Editing a minibinder against bacterial ketosteroid isomerase

The target is a bacterial ketosteroid isomerase, with the sequence: MDTKIRLLEALYDRFNARDIDGVLASLTDDVAWANGMEGGHVHGPEAIRAYWTHQWSVIDPRVEPVGFHRRDGETVRVDVRQIVHDLKGTLLADAVVGHVFQFRGGKVARFDIEEA

The starting minibinder is: QRLFDGLKGPTPLQKPAVQVELQRMPDREDVVAYLRRVARNARLSREAIRELIRYRVSSVPDEDPARLERLLIDEVLAGQ

The predicted pose of the binder on its target:
Amino acid sequence: MDTKIRLLEALYDRFNARDIDGVLASLTDDVAWANGMEGGHVHGPEAIRAYWTHQWSVIDPRVEPVGFHRRDGETVRVDVRQIVHDLKGTLLADAVVGHVFQFRGGKVARFDIEEA
Amino acid sequence: QRLFDGLKGPTPLQKPAVQVELQRMPDREDVVAYLRRVARNARLSREAIRELIRYRVSSVPDEDPARLERLLIDEVLAGQ
Repeated sequence: MDTKIRLLEALYDRFNARDIDGVLASLTDDVAWANGMEGGHVHGPEAIRAYWTHQWSVIDPRVEPVGFHRRDGETVRVDVRQIVHDLKGTLLADAVVGHVFQFRGGKVARFDIEEA
Repeated sequence: QRLFDGLKGPTPLQKPAVQVELQRMPDREDVVAYLRRVARNARLSREAIRELIRYRVSSVPDEDPARLERLLIDEVLAGQ
């Protein structure tokens, strides 16, 4: 059934493990990825690498998928619990958001953030 | 979290990230440029911008914090 859901489960595991290369392997070369820190999007795997490298120098996020919903054959919405600490370990945020993934050719081509 | 009531963005990540970034910036000009960029990209309300500025002012020593707050508000919202 859902190669896409299995890919996304692995993607979150790899993000939580800080395995940048593992996540980037699942993205298209022209991916558009929502910038959860500043708004807007970053484009392409190298921009995403820079964005996450910076993010992890500032905060320590953990992302836990808690629900998967297909919107159409190429789009999956994920309800995600985001747990954010500062680099000293202080809890800063713990809330649910919506992650929307659009696929192309079996890879993620676009990522957007929506309200829960 | 009252301080970020105006942040309508989808992200419990964004609020703490902006707070930590603001603590790391030494210069007023950098704070203004950063807040203008985030406000535009994340479509922050004027109230959210004011709350972030209050956070910055409360987080660094200043001889006249009320004046600094007003200066930052004026500069960040200029050209809006």

All structures and binding effects here are computed predictions, and none is an experimental finding.

The first step combines E21R and A42G. In the binder's first helix, E21 hydrogen-bonds to target H54 and rests on V58, while A42, in the second helix, grazes target E38 and G39. The prediction for this pair is that binding goes down sharply. The variant has no reliable pose, so there are no new contacts to read. Arginine may fit poorly, or glycine may loosen the helix.

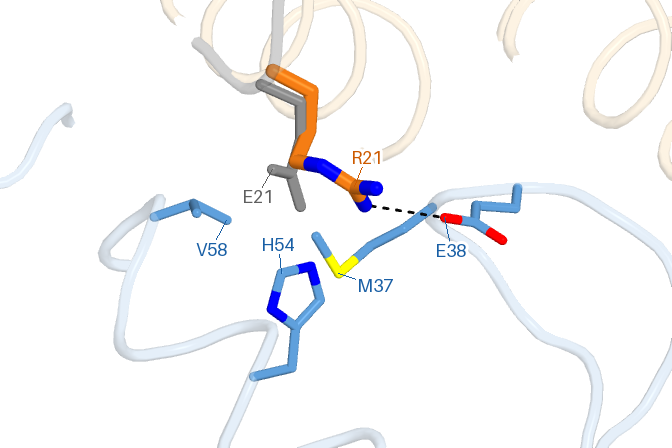
E21R near target M37, E38, H54 and V58, with the old side chain gray, the new one orange and the target's residues blue. Throughout, dashed lines are the polar contacts of just the one model drawn; the text follows the consensus of the predictions, so the two can differ.

Next come P16N and R24E, both in the first helix. P16 lies against target V84 and L92, and R24 just reaches S57 and V58. Adding these edits should make binding much weaker. Again the placement is uncertain. A polar asparagine plausibly sits badly on those greasy side chains, but the charge reversal at 24 could also be responsible.

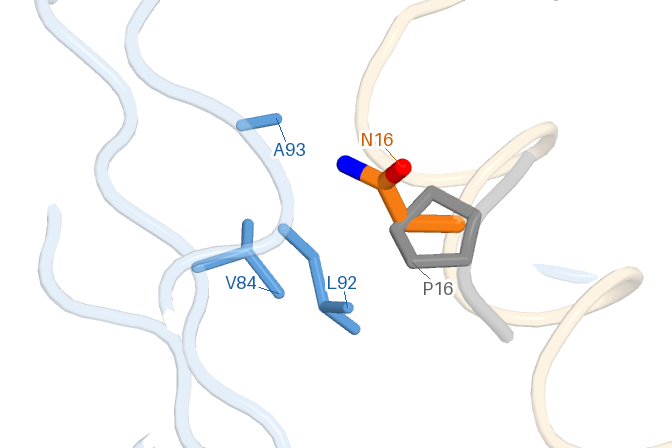
P16N beside target V84, L92 and A93.

G9P alters a binder loop residue that has no lasting contact with the target. The predicted grip tightens greatly, and this becomes the best design so far. P9 only brushes target E115, while binder L13 trades target G36 for Q82 and binder P16 leaves V84. These shifts hardly explain the gain. More likely, replacing flexible glycine with proline restrains the loop leading into the first helix, so less freedom is lost on binding.

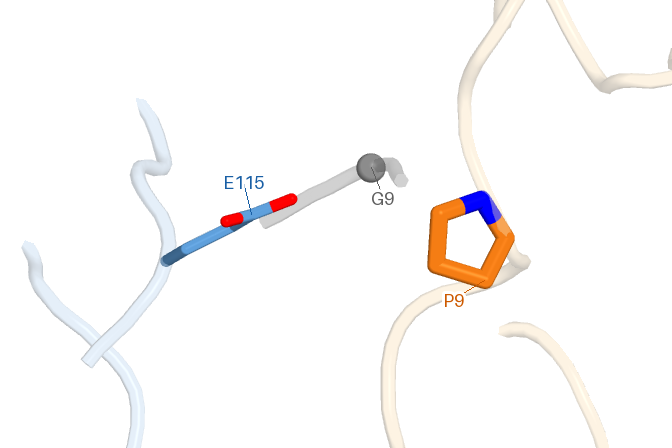
G9P near target E115, with the old binder laid onto the new pose.

With P9 in place, V31Q changes a second-helix residue that stays clear of the target. Predicted binding drops steeply. Q31 makes no steady contact either, yet binder L13 loses target V84, and binder Q14 loses its hydrogen bond and packing with M37. The valine may support the binder's own fold, and through it the binding helix.

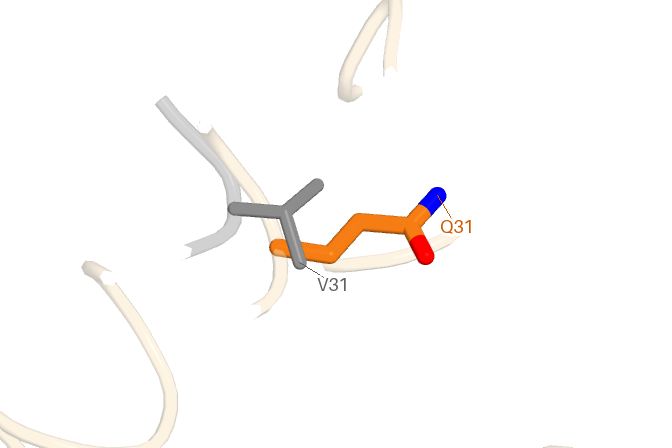
V31Q, with no target residue close enough to be drawn.

The following step pairs L13V with R24K. Binder L13 nestles among target I59, Q82 and V84, and R24 now hydrogen-bonds to the backbone of S57 and leans on V58. Together the edits should make binding far weaker. No dependable pose emerges. Valine is shorter and less helix-friendly than leucine, and lysine lacks arginine's broad hydrogen-bonding tip, so either could matter.

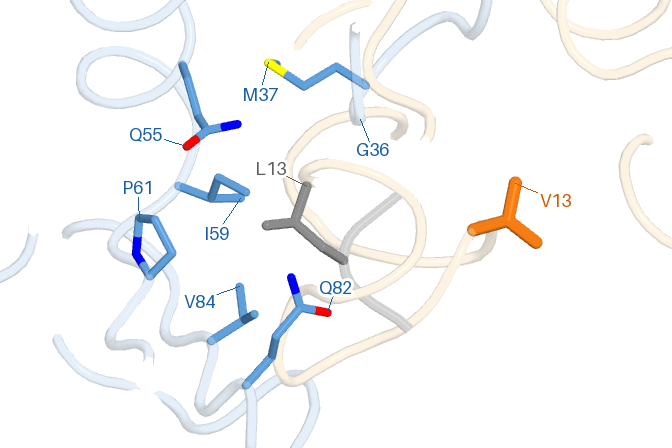
L13V laid onto the earlier pose, among target G36, M37, Q55, I59, P61, Q82 and V84.

P12I and N41F act on separate helices. Binder P12 sits on target A95 and V97, while N41 lies against G39 and makes a backbone-to-backbone hydrogen bond with G40. The modelled grip loosens greatly. The model cannot place this variant with confidence. Proline may be needed to shape the start of the helix, or phenylalanine may be too bulky where the backbones meet.

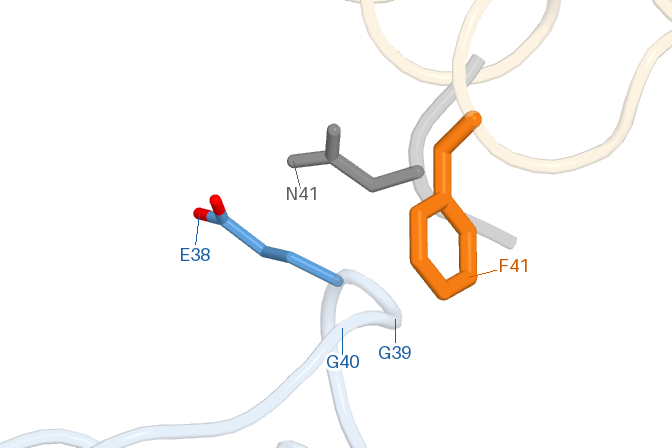
N41F laid onto the earlier pose, beside target E38, G39 and G40.

Then come T11N and E21L. T11, in the binder's loop, lightly touches target G36 and I113, and E21 still meets H54 and V58. Here binding is predicted to fall a long way. Without a trustworthy pose, I cannot tell whether the altered loop or the branched, nonpolar leucine is at fault.

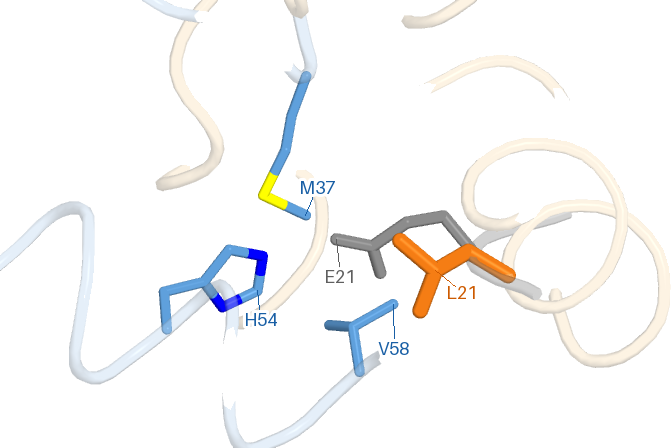
E21L laid onto the earlier pose, near target M37, H54 and V58.

Q14K and P16Y both fall early in the first helix. Q14 packs against target M37 and hydrogen-bonds to its backbone, and P16 touches L92. Adding the pair should weaken binding substantially. K14 moves to target G36, making a backbone-to-backbone hydrogen bond, and Y16 spreads over V84, L92 and A93. However, binder P12 loses V97 and L13 loses Q82 and V84. The large ring may push its neighbours out of position, though lysine could contribute too.

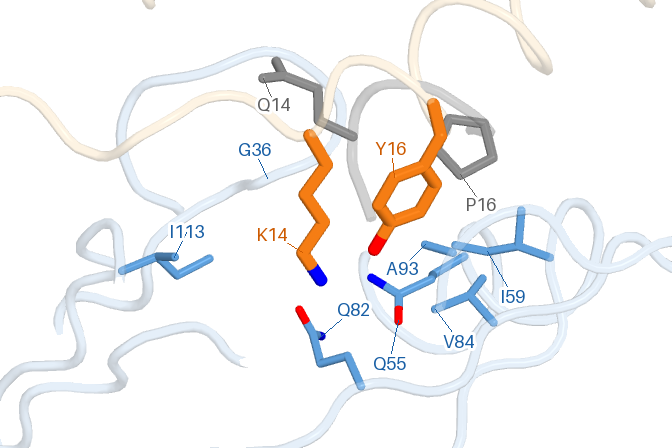
P16Y and Q14K, with target G36, Q55, I59, Q82, V84, A93 and I113.

The next edits are L13M and A17Y. Binder L13 contacts target I59, Q82 and V84, and A17, a turn further on, rests on M37. The predicted grip loosens. M13 exchanges Q82 for M37, and Y17 reaches across M37, E38, Q55, V58 and I59. Binder T11 and Y34 even gain hydrogen bonds, to the G36 backbone and E38 respectively. The richer interface does not explain the decline, although the tyrosine might be crowded.

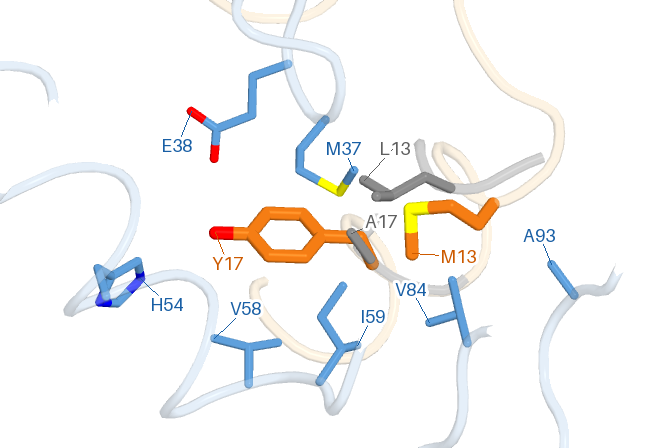
L13M and A17Y, with target M37, E38, H54, V58, I59, V84 and A93.

L13Y and E21Q revisit the leucine against target I59, Q82 and V84 and the glutamate against H54 and V58. Computed binding goes down markedly. Y13 keeps the leucine's partners, adds G36, Q55 and P61, and hydrogen-bonds to Q55. Q21 retains only V58, and binder P12 loses V97. An oversized ring at 13 may disturb the seating of the helix, but its effect is tangled with that of E21Q.

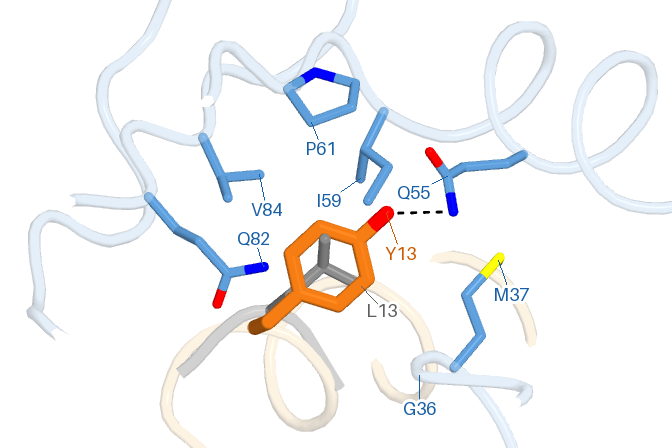
L13Y among target G36, M37, Q55, I59, P61, Q82 and V84.

Q14M and P16A replace the glutamine bonded to target M37 and the proline touching L92. These edits should make binding much tighter, and both join P9 in the best design so far. M14 lies over target M37 and E38, with its backbone hydrogen-bonded to that of G36, and A16 touches V84 and L92. Binder L13 swaps V84 for G36, and V20 gains I59. Methionine probably offers a good nonpolar surface, while alanine stays small and restores a backbone NH to the helix. Neither can claim the gain alone, and the G36 bond is evidently not enough, since K14 makes it too.

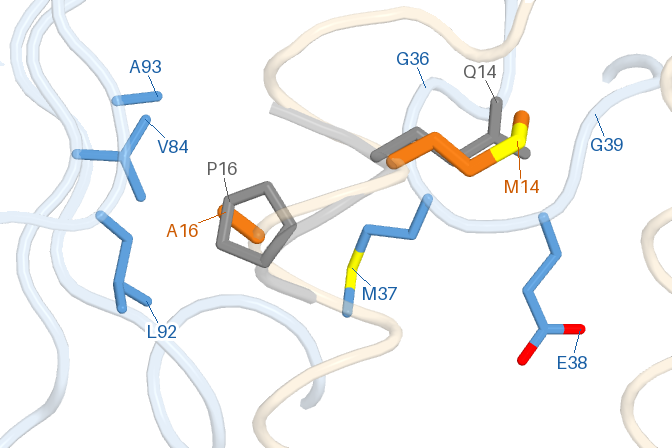
Q14M and P16A, with target G36, M37, E38, G39, V84, L92 and A93.

On this new background, E21F is tried alone. The glutamate contacts target H54 and V58, and also lies near the like-charged E38. The modelled grip slackens. F21 packs against H54 and V58 without the hydrogen bond. Binder V20 loses V58, R24 loses its bond to S57, and L13 shifts from Q82 toward M37, Q55 and P61. The rigid ring seems to displace the helix.

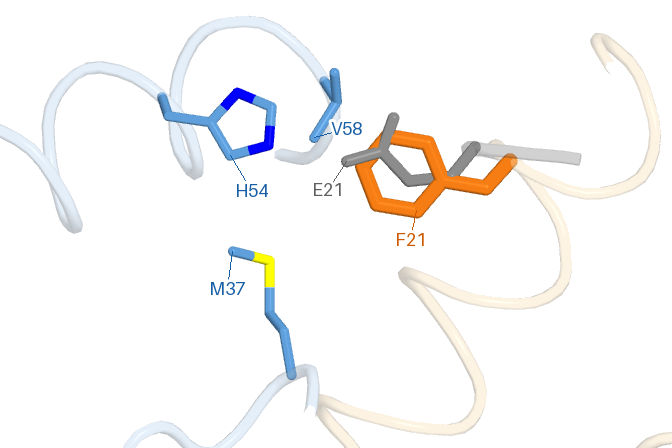
E21F beside target M37, H54 and V58.

Q1R and Q19R follow. Q1, at the binder's N-terminus, has no persistent target contact, and Q19, in the first helix, skims target L92. Predicted binding stays about where it was, and the edits are not kept. R1 remains free and R19 still only skims L92, so both charges probably face solvent.

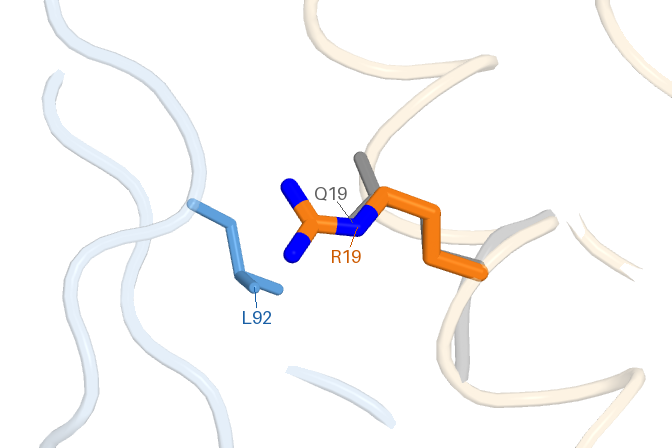
Q19R, from the paired edit, near target L92.

Q19R is then made by itself, again replacing the glutamine at the edge of target L92. It should make binding essentially no different, and it is not carried forward. The arginine keeps the same glancing contact, which suggests the previous result hides no cancellation between large effects.

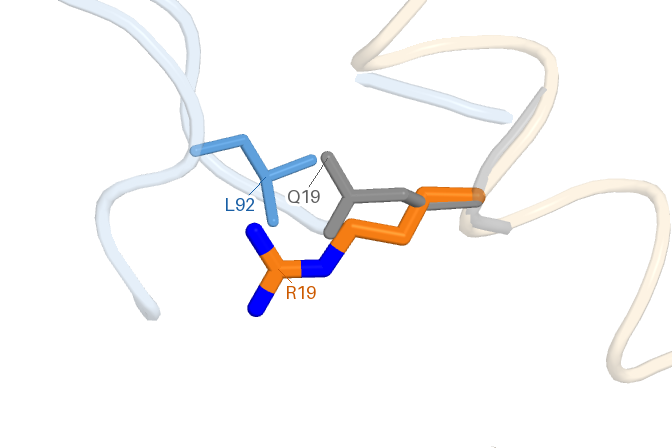
Q19R alone, near target L92.

M14R and R24N change the methionine on target M37 and E38 and the arginine on S57 and V58. The predicted grip loosens considerably. R14 hydrogen-bonds to the backbones of G36 and M37 and packs against both, but gives up E38, and N24 falls out of contact. Binder L13 moves from Q82 to Q55 and P61, while P12 picks up Q82. Asparagine looks too short to anchor this end of the helix, and the charge at 14 may also cost something.

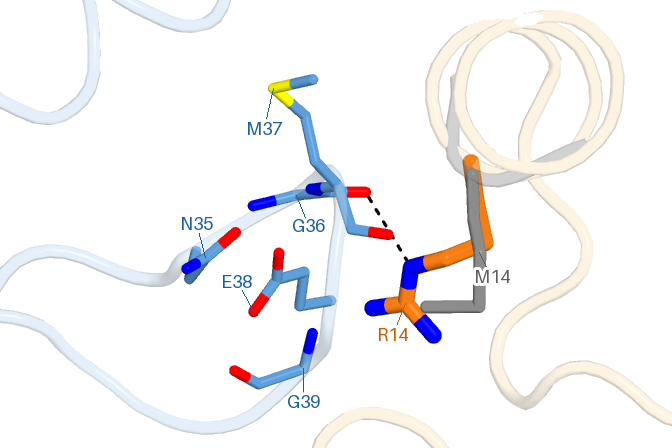
M14R with target N35, G36, M37, E38 and G39.

L3R and E21M alter a binder loop leucine with no steady target contact and the glutamate by target H54, V58 and E38. Binding is expected to stay roughly level, so neither is retained. R3 stays off the target, and M21 packs against H54 and V58. The hydrogen bond to H54 thus appears dispensable. Flexible methionine may fit where phenylalanine does not, and removing the charge near E38 may offset the lost bond.

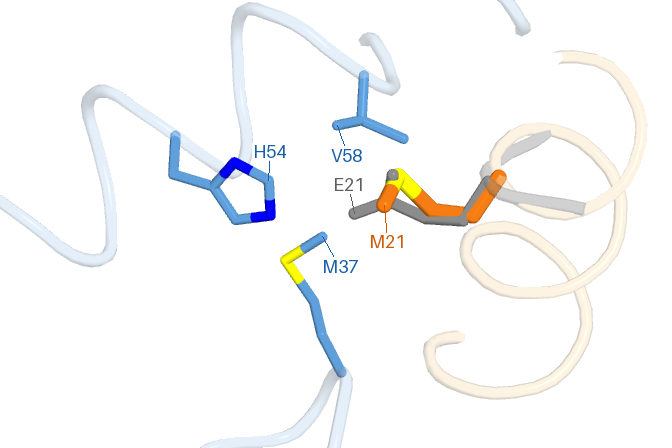
E21M beside target M37, H54 and V58.

The best design overall carries G9P, Q14M and P16A, and has a confidently modelled interface and far better predicted binding than the start. Its sequence is: QRLFDGLKPPTPLMKAAVQVELQRMPDREDVVAYLRRVARNARLSREAIRELIRYRVSSVPDEDPARLERLLIDEVLAGQ

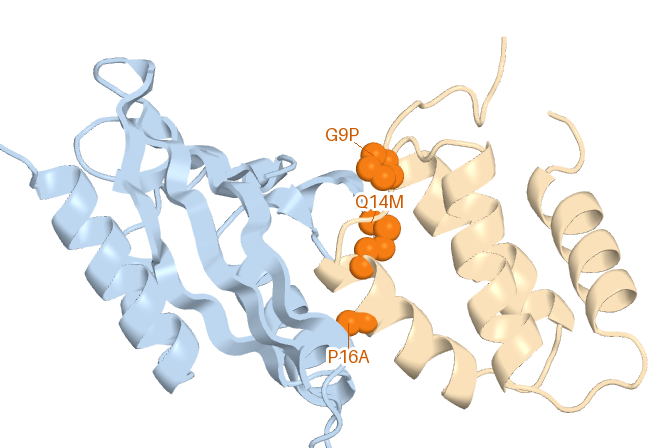
The final complex, with the target pale blue, the binder pale orange and side chains that differ from the start as orange spheres.

For this target, the predictions favor a proline-restrained loop at binder position 9 leading into a helix with small to medium nonpolar side chains. P12 covers target A95 and V97, L13 fits against G36, I59 and Q82, and M14 lies on M37 and E38. Alanines at 16 and 17 meet V84, L92 and M37, and V20 meets V58 and I59. Position 21 accepts glutamate or apparently methionine against H54, and the long R24 reaches the S57 backbone. From the second helix, Y34, V38 and a salt bridge from R37 surround target E38, while N41 bonds to the G40 backbone.

The predictions disfavor phenylalanine at 21 and glutamine in place of V31. They also caution against tyrosine at 13, 16 or 17, positive charge at 14, and replacing R24, although those edits appear only in pairs. Arginine at 1, 3 or 19 brings no evident benefit. A well-seated helix seems to matter more here than extra contacts.